The target is enterobactin synthase component D from Pseudomonadales, an enzyme of the phosphopantetheinyl transferase family, which activates carrier proteins; the chain shown may be a single domain of it.

Target sequence: MHAVEQPANIRQAATKRRAEFLAGRLCARAAIDQLTGRNEIPGIGKHHAPLWPEGLCGSITHSDGYAAALAARRSDWRSLGLDIETLLEEQQAIELAREILTLQERQRLLSQEHAFEVTLAFSLKESLFKALYPLSGTRFYFEHAELLEWQTDGYARLRLLTDLSSEWCRGREFVGRFELKERQLLTLVAIPSEL

The site combines two kinds of surface. One is a long helix running from A14 to L35, with small alanines and nonpolar side chains (F21, L22, L26) between arginines (R18, R25, R29). Beside it lies a sheet whose exposed strand, Y66 to A72, has free backbone to pair with, flanked by greasy residues such as L80, L186 and L188 and by the charged E179 and K181.

The binder is a minibinder of 86 residues, and the first running best is this design.

Starting sequence: MRLREIVEEFYENAEEDADPILVYEFRENGKKFYLAMAPAERLEEIMERSFREVLGDSLDEEELREFLREELGFSEEEIEEFLANR

Its second strand pairs with the target's exposed strand through backbone hydrogen bonds from Y34, A36, A38 and A40 to A71, A69, A67 and G65. Its first helix sits over Y66 and E179, its second helix lies along the target's long helix, and its C-terminal part reaches R18 and H48. Everything here, structures and outcomes alike, is computed by a model rather than measured, so whether any of these designs binds is unknown.

The first design carries F33I, in the middle of the binder's strand 2. It ranks about level with the running best, which stays as it is. F33 lies against the target's L70, A72, W77 and L80; I33 keeps all but A72. Isoleucine is smaller but still nonpolar, which probably suffices in this greasy patch.

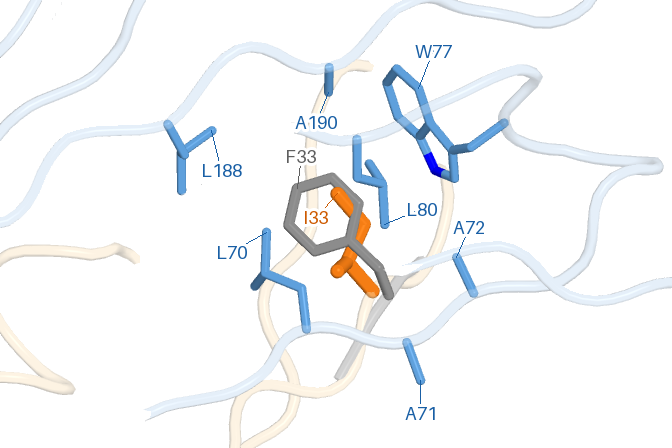
Close-up of F33I beside the target's L70, A71, A72, W77, L80, L188 and A190, with the old side chain gray, the new one orange and the target blue. The close-ups each come from a single predicted structure, whose polar contacts are dashed; the discussion ignores those that don't recur across predictions.

Next come E12D, in helix 1, and M47I, in helix 2. Together they rank worse, and the running best is kept. Residue 12 has no lasting contact with the target either way, while I47 touches the target's L22 more firmly than M47 does. The contacts therefore don't explain the decline, and the pair can't be separated.

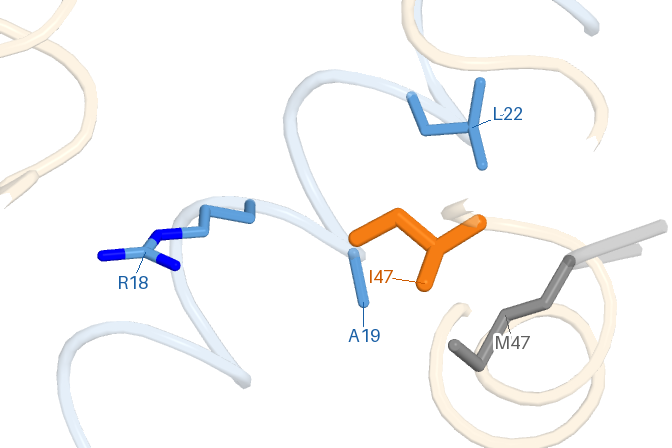
Close-up of M47I beside the target's R18, A19 and L22.

The next design pairs I46V, in helix 2, with F67I, in helix 3. By the model it is neither more nor less likely to bind, so it is not carried forward. V46 loses the target's L22, and I67 keeps I44 and H48 but gives up F21. The S58 side chain also loses its hydrogen bond to the backbone of I44. These losses are perhaps too small to matter, since both new side chains remain nonpolar.

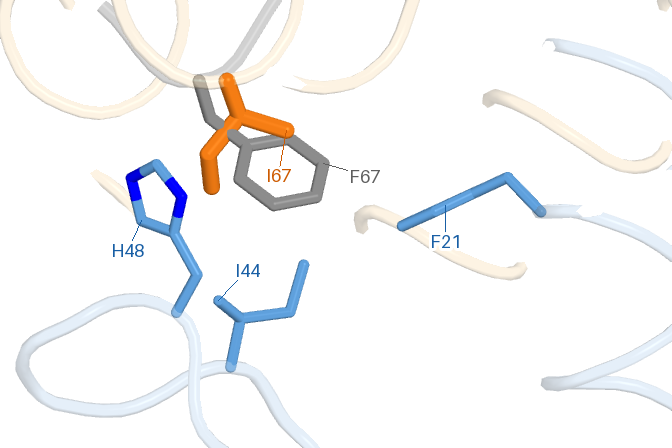
Close-up of F67I beside the target's F21, I44 and H48.

F67I returns, now with L35I in strand 2. The modelled interface holds steady overall, and the running best stands. I35 still meets the target's L70 but no longer L82, and I67 again lets go of F21. Swapping one nonpolar side chain for another seems to cost little here, though only the combination is tested.

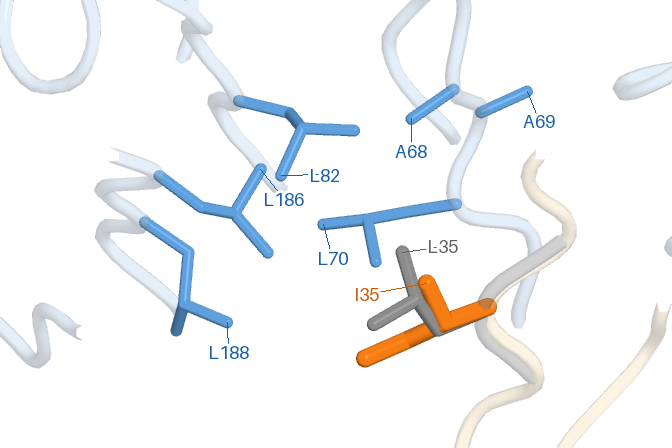
Close-up of L35I beside the target's A68, A69, L70, L82, L186 and L188.

F51L is a single substitution in helix 2, facing the target's long helix. This design outperforms the running best in silico and replaces it. L51 touches the same two target residues as F51 did, R18 and F21, and the neighboring M47 now reaches T15. A likely reason is that the smaller leucine fits against the helix more easily while staying nonpolar.

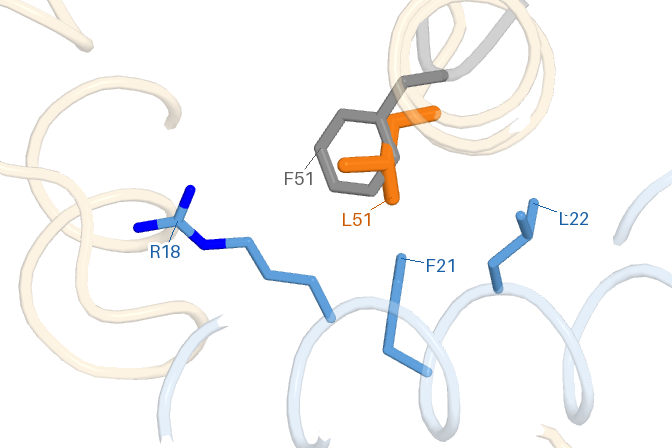
Close-up of F51L beside the target's R18, F21 and L22.

F10Q, in helix 1, is tried on the new running best and underperforms it in silico; the substitution is dropped. F10 rests on the target's Y66, a contact Q10 does not make. Nearby, L3 also loses R177, F178 and E179, while F33 and L35 gain L188 and L186. Trading an aromatic ring for a polar side chain probably forfeits the nonpolar contact with Y66.

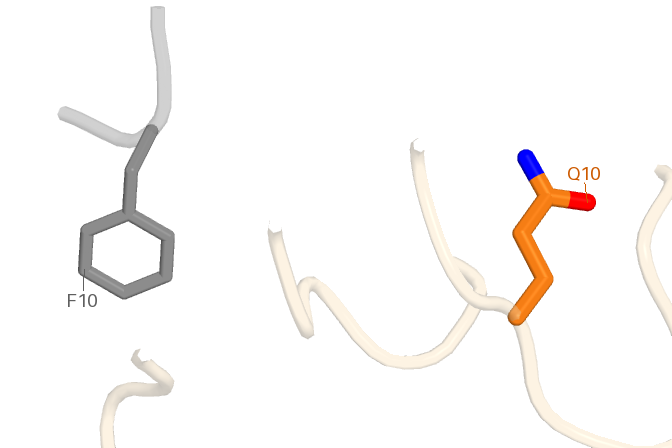
Close-up of F10Q, with the old binder laid onto the new pose and no target residue near enough to be drawn.

F33W and M37I both fall in strand 2. The modelled interface deteriorates sharply, and the running best is unchanged. W33 keeps L70, A72 and W77 of the target but trades L80 for L188, while I37 loses M37's contact with L186. Binder residues Y11, A40 and L43 each lose a contact too. Tryptophan's bulk may disturb this packed region, but M37I could share the blame.

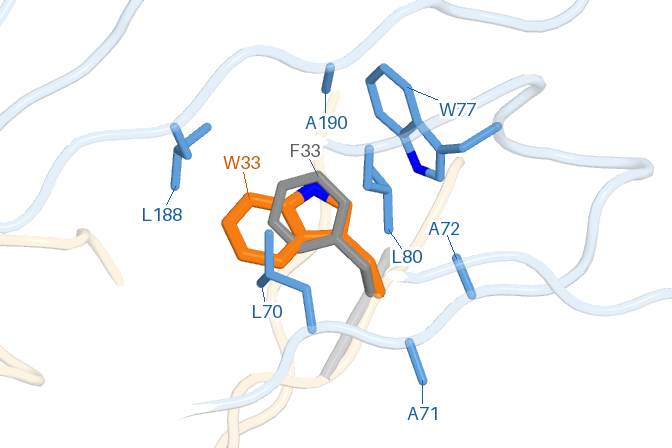
Close-up of F33W beside the target's L70, A71, A72, W77, L80, L188 and A190.

E77V sits in helix 4, at the edge of the interface. Its ranking is essentially that of the running best, which remains in place. Neither glutamate nor valine makes a lasting contact with the target, so a flat result is unsurprising.

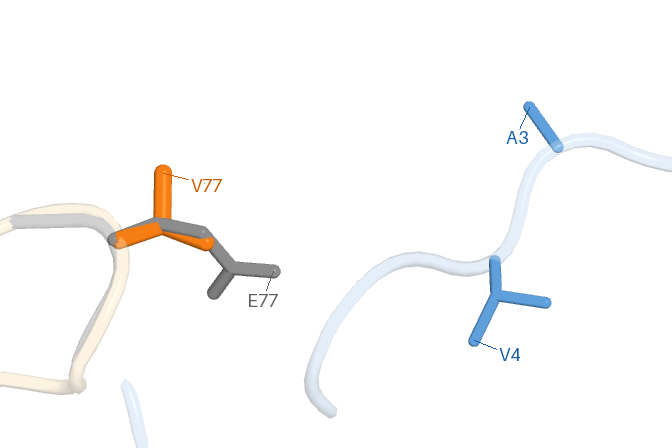
Close-up of E77V beside the target's A3 and V4.

P39T changes the end of strand 2, next to the backbone pairing. It ranks worse and goes no further. P39 lies against the target's Y66, whereas T39 only grazes Y66 and G65. Proline's nonpolar ring probably suits the tyrosine's aromatic face better than the smaller, more polar threonine.

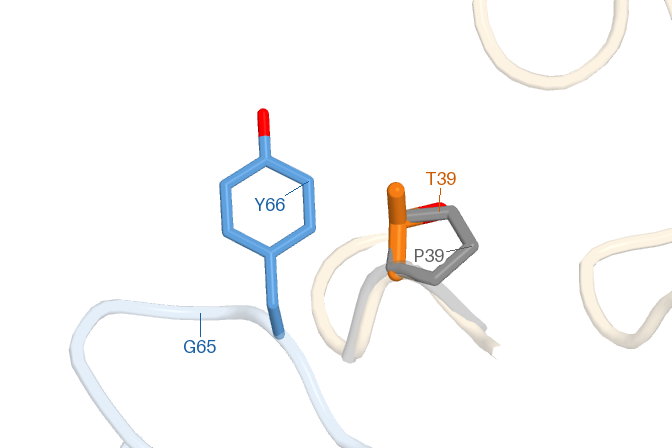
Close-up of P39T beside the target's G65 and Y66.

F33I is tested again, this time in the design that carries L51. The model again sees no real difference, and F33 stays. As before, I33 holds the target's L70, W77 and L80 and misses A72, while F26 picks up L188 and L35 loses L82. The repeat suggests that either nonpolar side chain serves here.

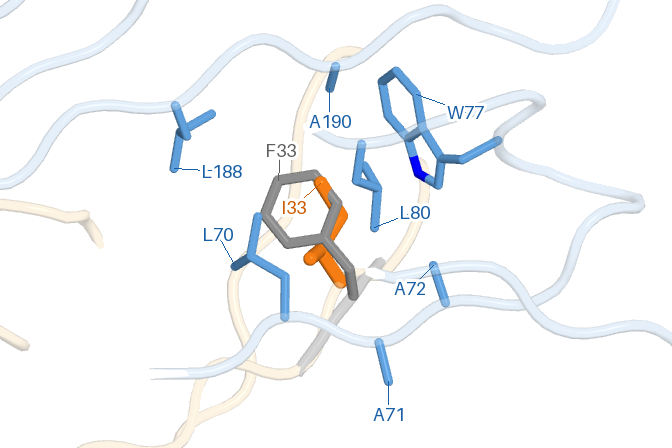
Close-up of F33I, in the design carrying L51, beside the target's L70, A71, A72, W77, L80, L188 and A190.

A38T, in strand 2, is combined with A40L, at the start of helix 2. This design is less likely to bind, by the model, and is set aside. Both positions keep their backbone hydrogen bonds, to the target's A67 and G65. T38 adds C27; L40 adds Y66 but loses A19. Elsewhere Y11, M37 and E44 lose contacts. Added bulk close to the paired strands may fit poorly, though which substitution matters is unresolved.

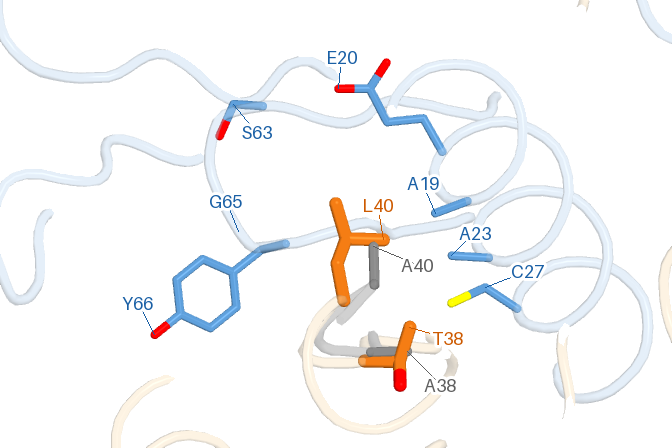
Close-up of A40L and A38T beside the target's A19, E20, A23, C27, S63, G65 and Y66.

F74W, in a loop, joins E78L, in helix 4. The pair ranks worse than the running best, which is retained. W74 keeps R18 of the target and adds A14, including a side-chain hydrogen bond to its backbone. L78, however, has no charge with which to keep E78's salt bridge to R18. That loss is a plausible cause, but the two substitutions are not tested apart.

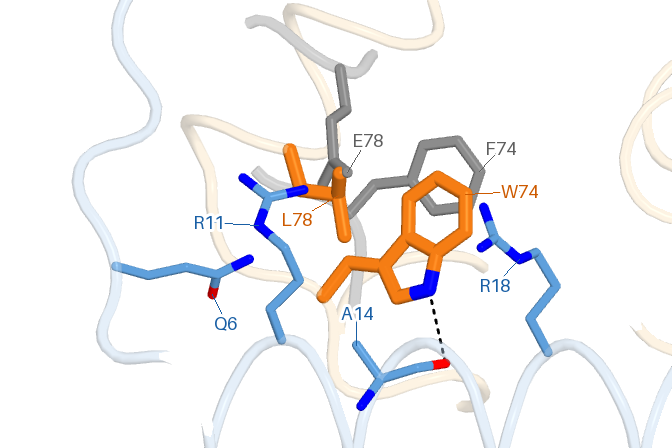
Close-up of F74W and E78L beside the target's Q6, R11, A14 and R18.

Y11F, in helix 1, comes with K31R, in strand 2. No clear change in predicted binding follows, so neither is adopted. F11 touches the same target residues as Y11: Y66, K181, E182 and Q184. R31 stays on D76 and W77 and adds side-chain hydrogen bonds to the backbones of D76 and S193. Both substitutions preserve the main character of the side chain, aromatic or positive, which may be why little shifts.

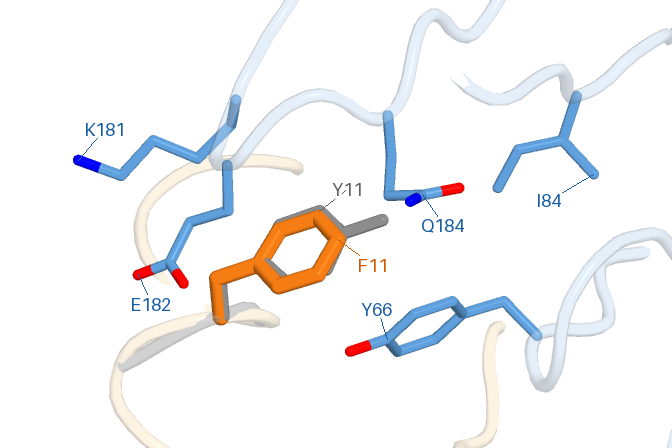
Close-up of Y11F beside the target's Y66, I84, K181, E182 and Q184.

K32D, in strand 2, is made together with E44D, in helix 2. The design ranks far worse, and the running best is untouched. D32 loses the backbone hydrogen bond that K32 makes to the target's W77, and D44 loses E44's contact with T15. Placing a negative charge near the target's D76 is probably unfavorable, although E44D may contribute.

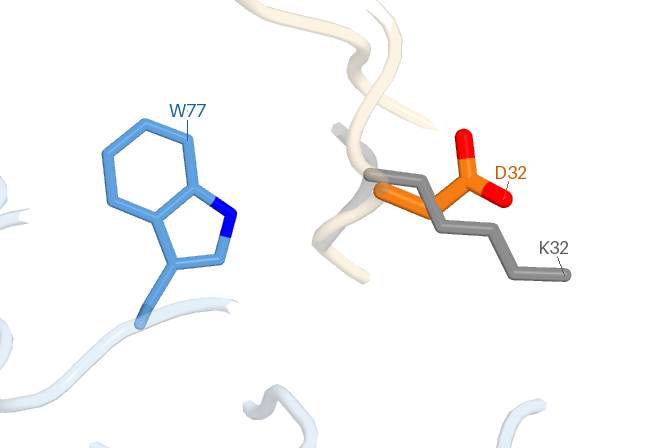
Close-up of K32D beside the target's W77.

Y34F, in strand 2, is paired with E77T, in helix 4. It performs on a par with the running best in silico, and nothing is carried forward. F34 retains A31, Q34 and L35 of the target as well as the backbone pairing with A71, and T77 merely brushes A3. The tyrosine's hydroxyl seems to add little here.

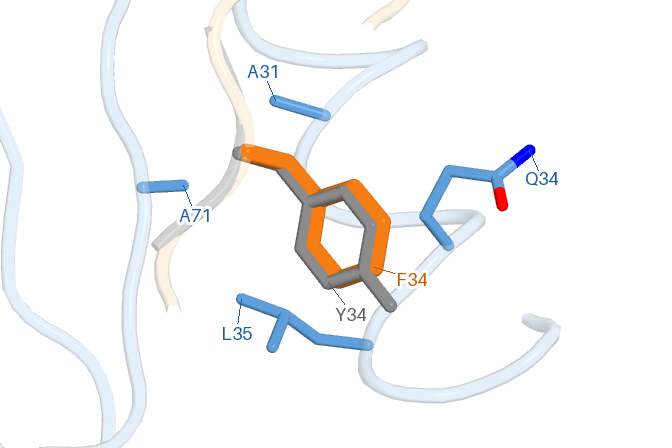
Close-up of Y34F beside the target's A31, Q34, L35 and A71.

Y34R, in strand 2, is joined by A40I, at the start of helix 2. The modelled interface improves, and this design becomes the running best. R34 keeps every contact of Y34, including the backbone pairing. I40 keeps those of A40 and adds the target's A23, Y66 and A67. The larger nonpolar side chain probably fills space that alanine leaves open, but the gain belongs to the pair, since neither is tested alone.

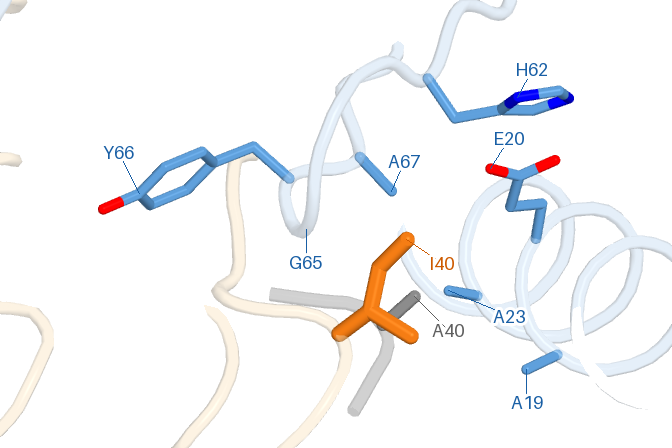
Close-up of A40I beside the target's A19, E20, A23, H62, G65, Y66 and A67.

That last design is the overall best, ranking better than the starting one in silico. It differs from it by Y34R, A40I and F51L.

Final sequence: MRLREIVEEFYENAEEDADPILVYEFRENGKKFRLAMAPIERLEEIMERSLREVLGDSLDEEELREFLREELGFSEEEIEEFLANR

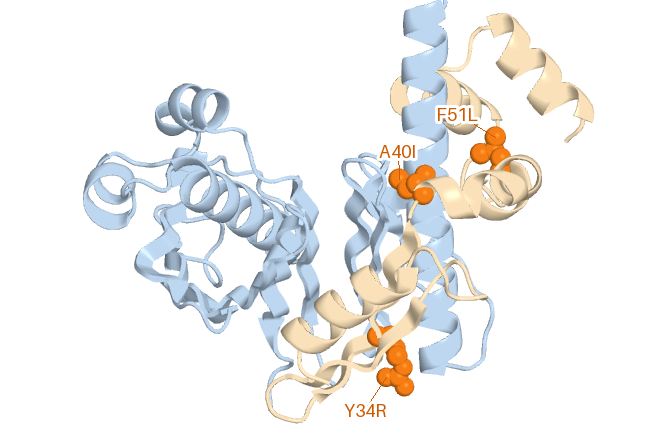
The whole final complex, target pale blue and binder pale orange, with the side chains that differ from the start as orange spheres.

What, then, does this target want from a binder? The predictions favor a strand that pairs with the target's exposed strand, as the backbones of residues 34, 36, 38 and 40 do in every design where those positions change. Around Y66 they favor nonpolar side chains: F10 and P39 each rank better than the polar replacement tried. Position 33 accepts phenylalanine or isoleucine, while tryptophan appears only in a much worse pair.

Against the long helix, leucine at 51 is preferred to phenylalanine, the clearest gain from a single substitution. At position 40, isoleucine belongs to an improved pair and leucine to a worse one, so shape may matter as well as greasiness. Charge deserves care too. Keeping E78 opposite the target's R18 and K32 near D76 is the cautious choice, since the pairs that remove them rank worse, and far worse in the case of K32D. Position 77 looks free to vary, and positions 11, 31 and 67 tolerate the similar side chains tried, though only in combinations. The things to avoid are polar side chains facing Y66 and, more tentatively, acidic ones beside D76 and extra bulk where the fit is already close.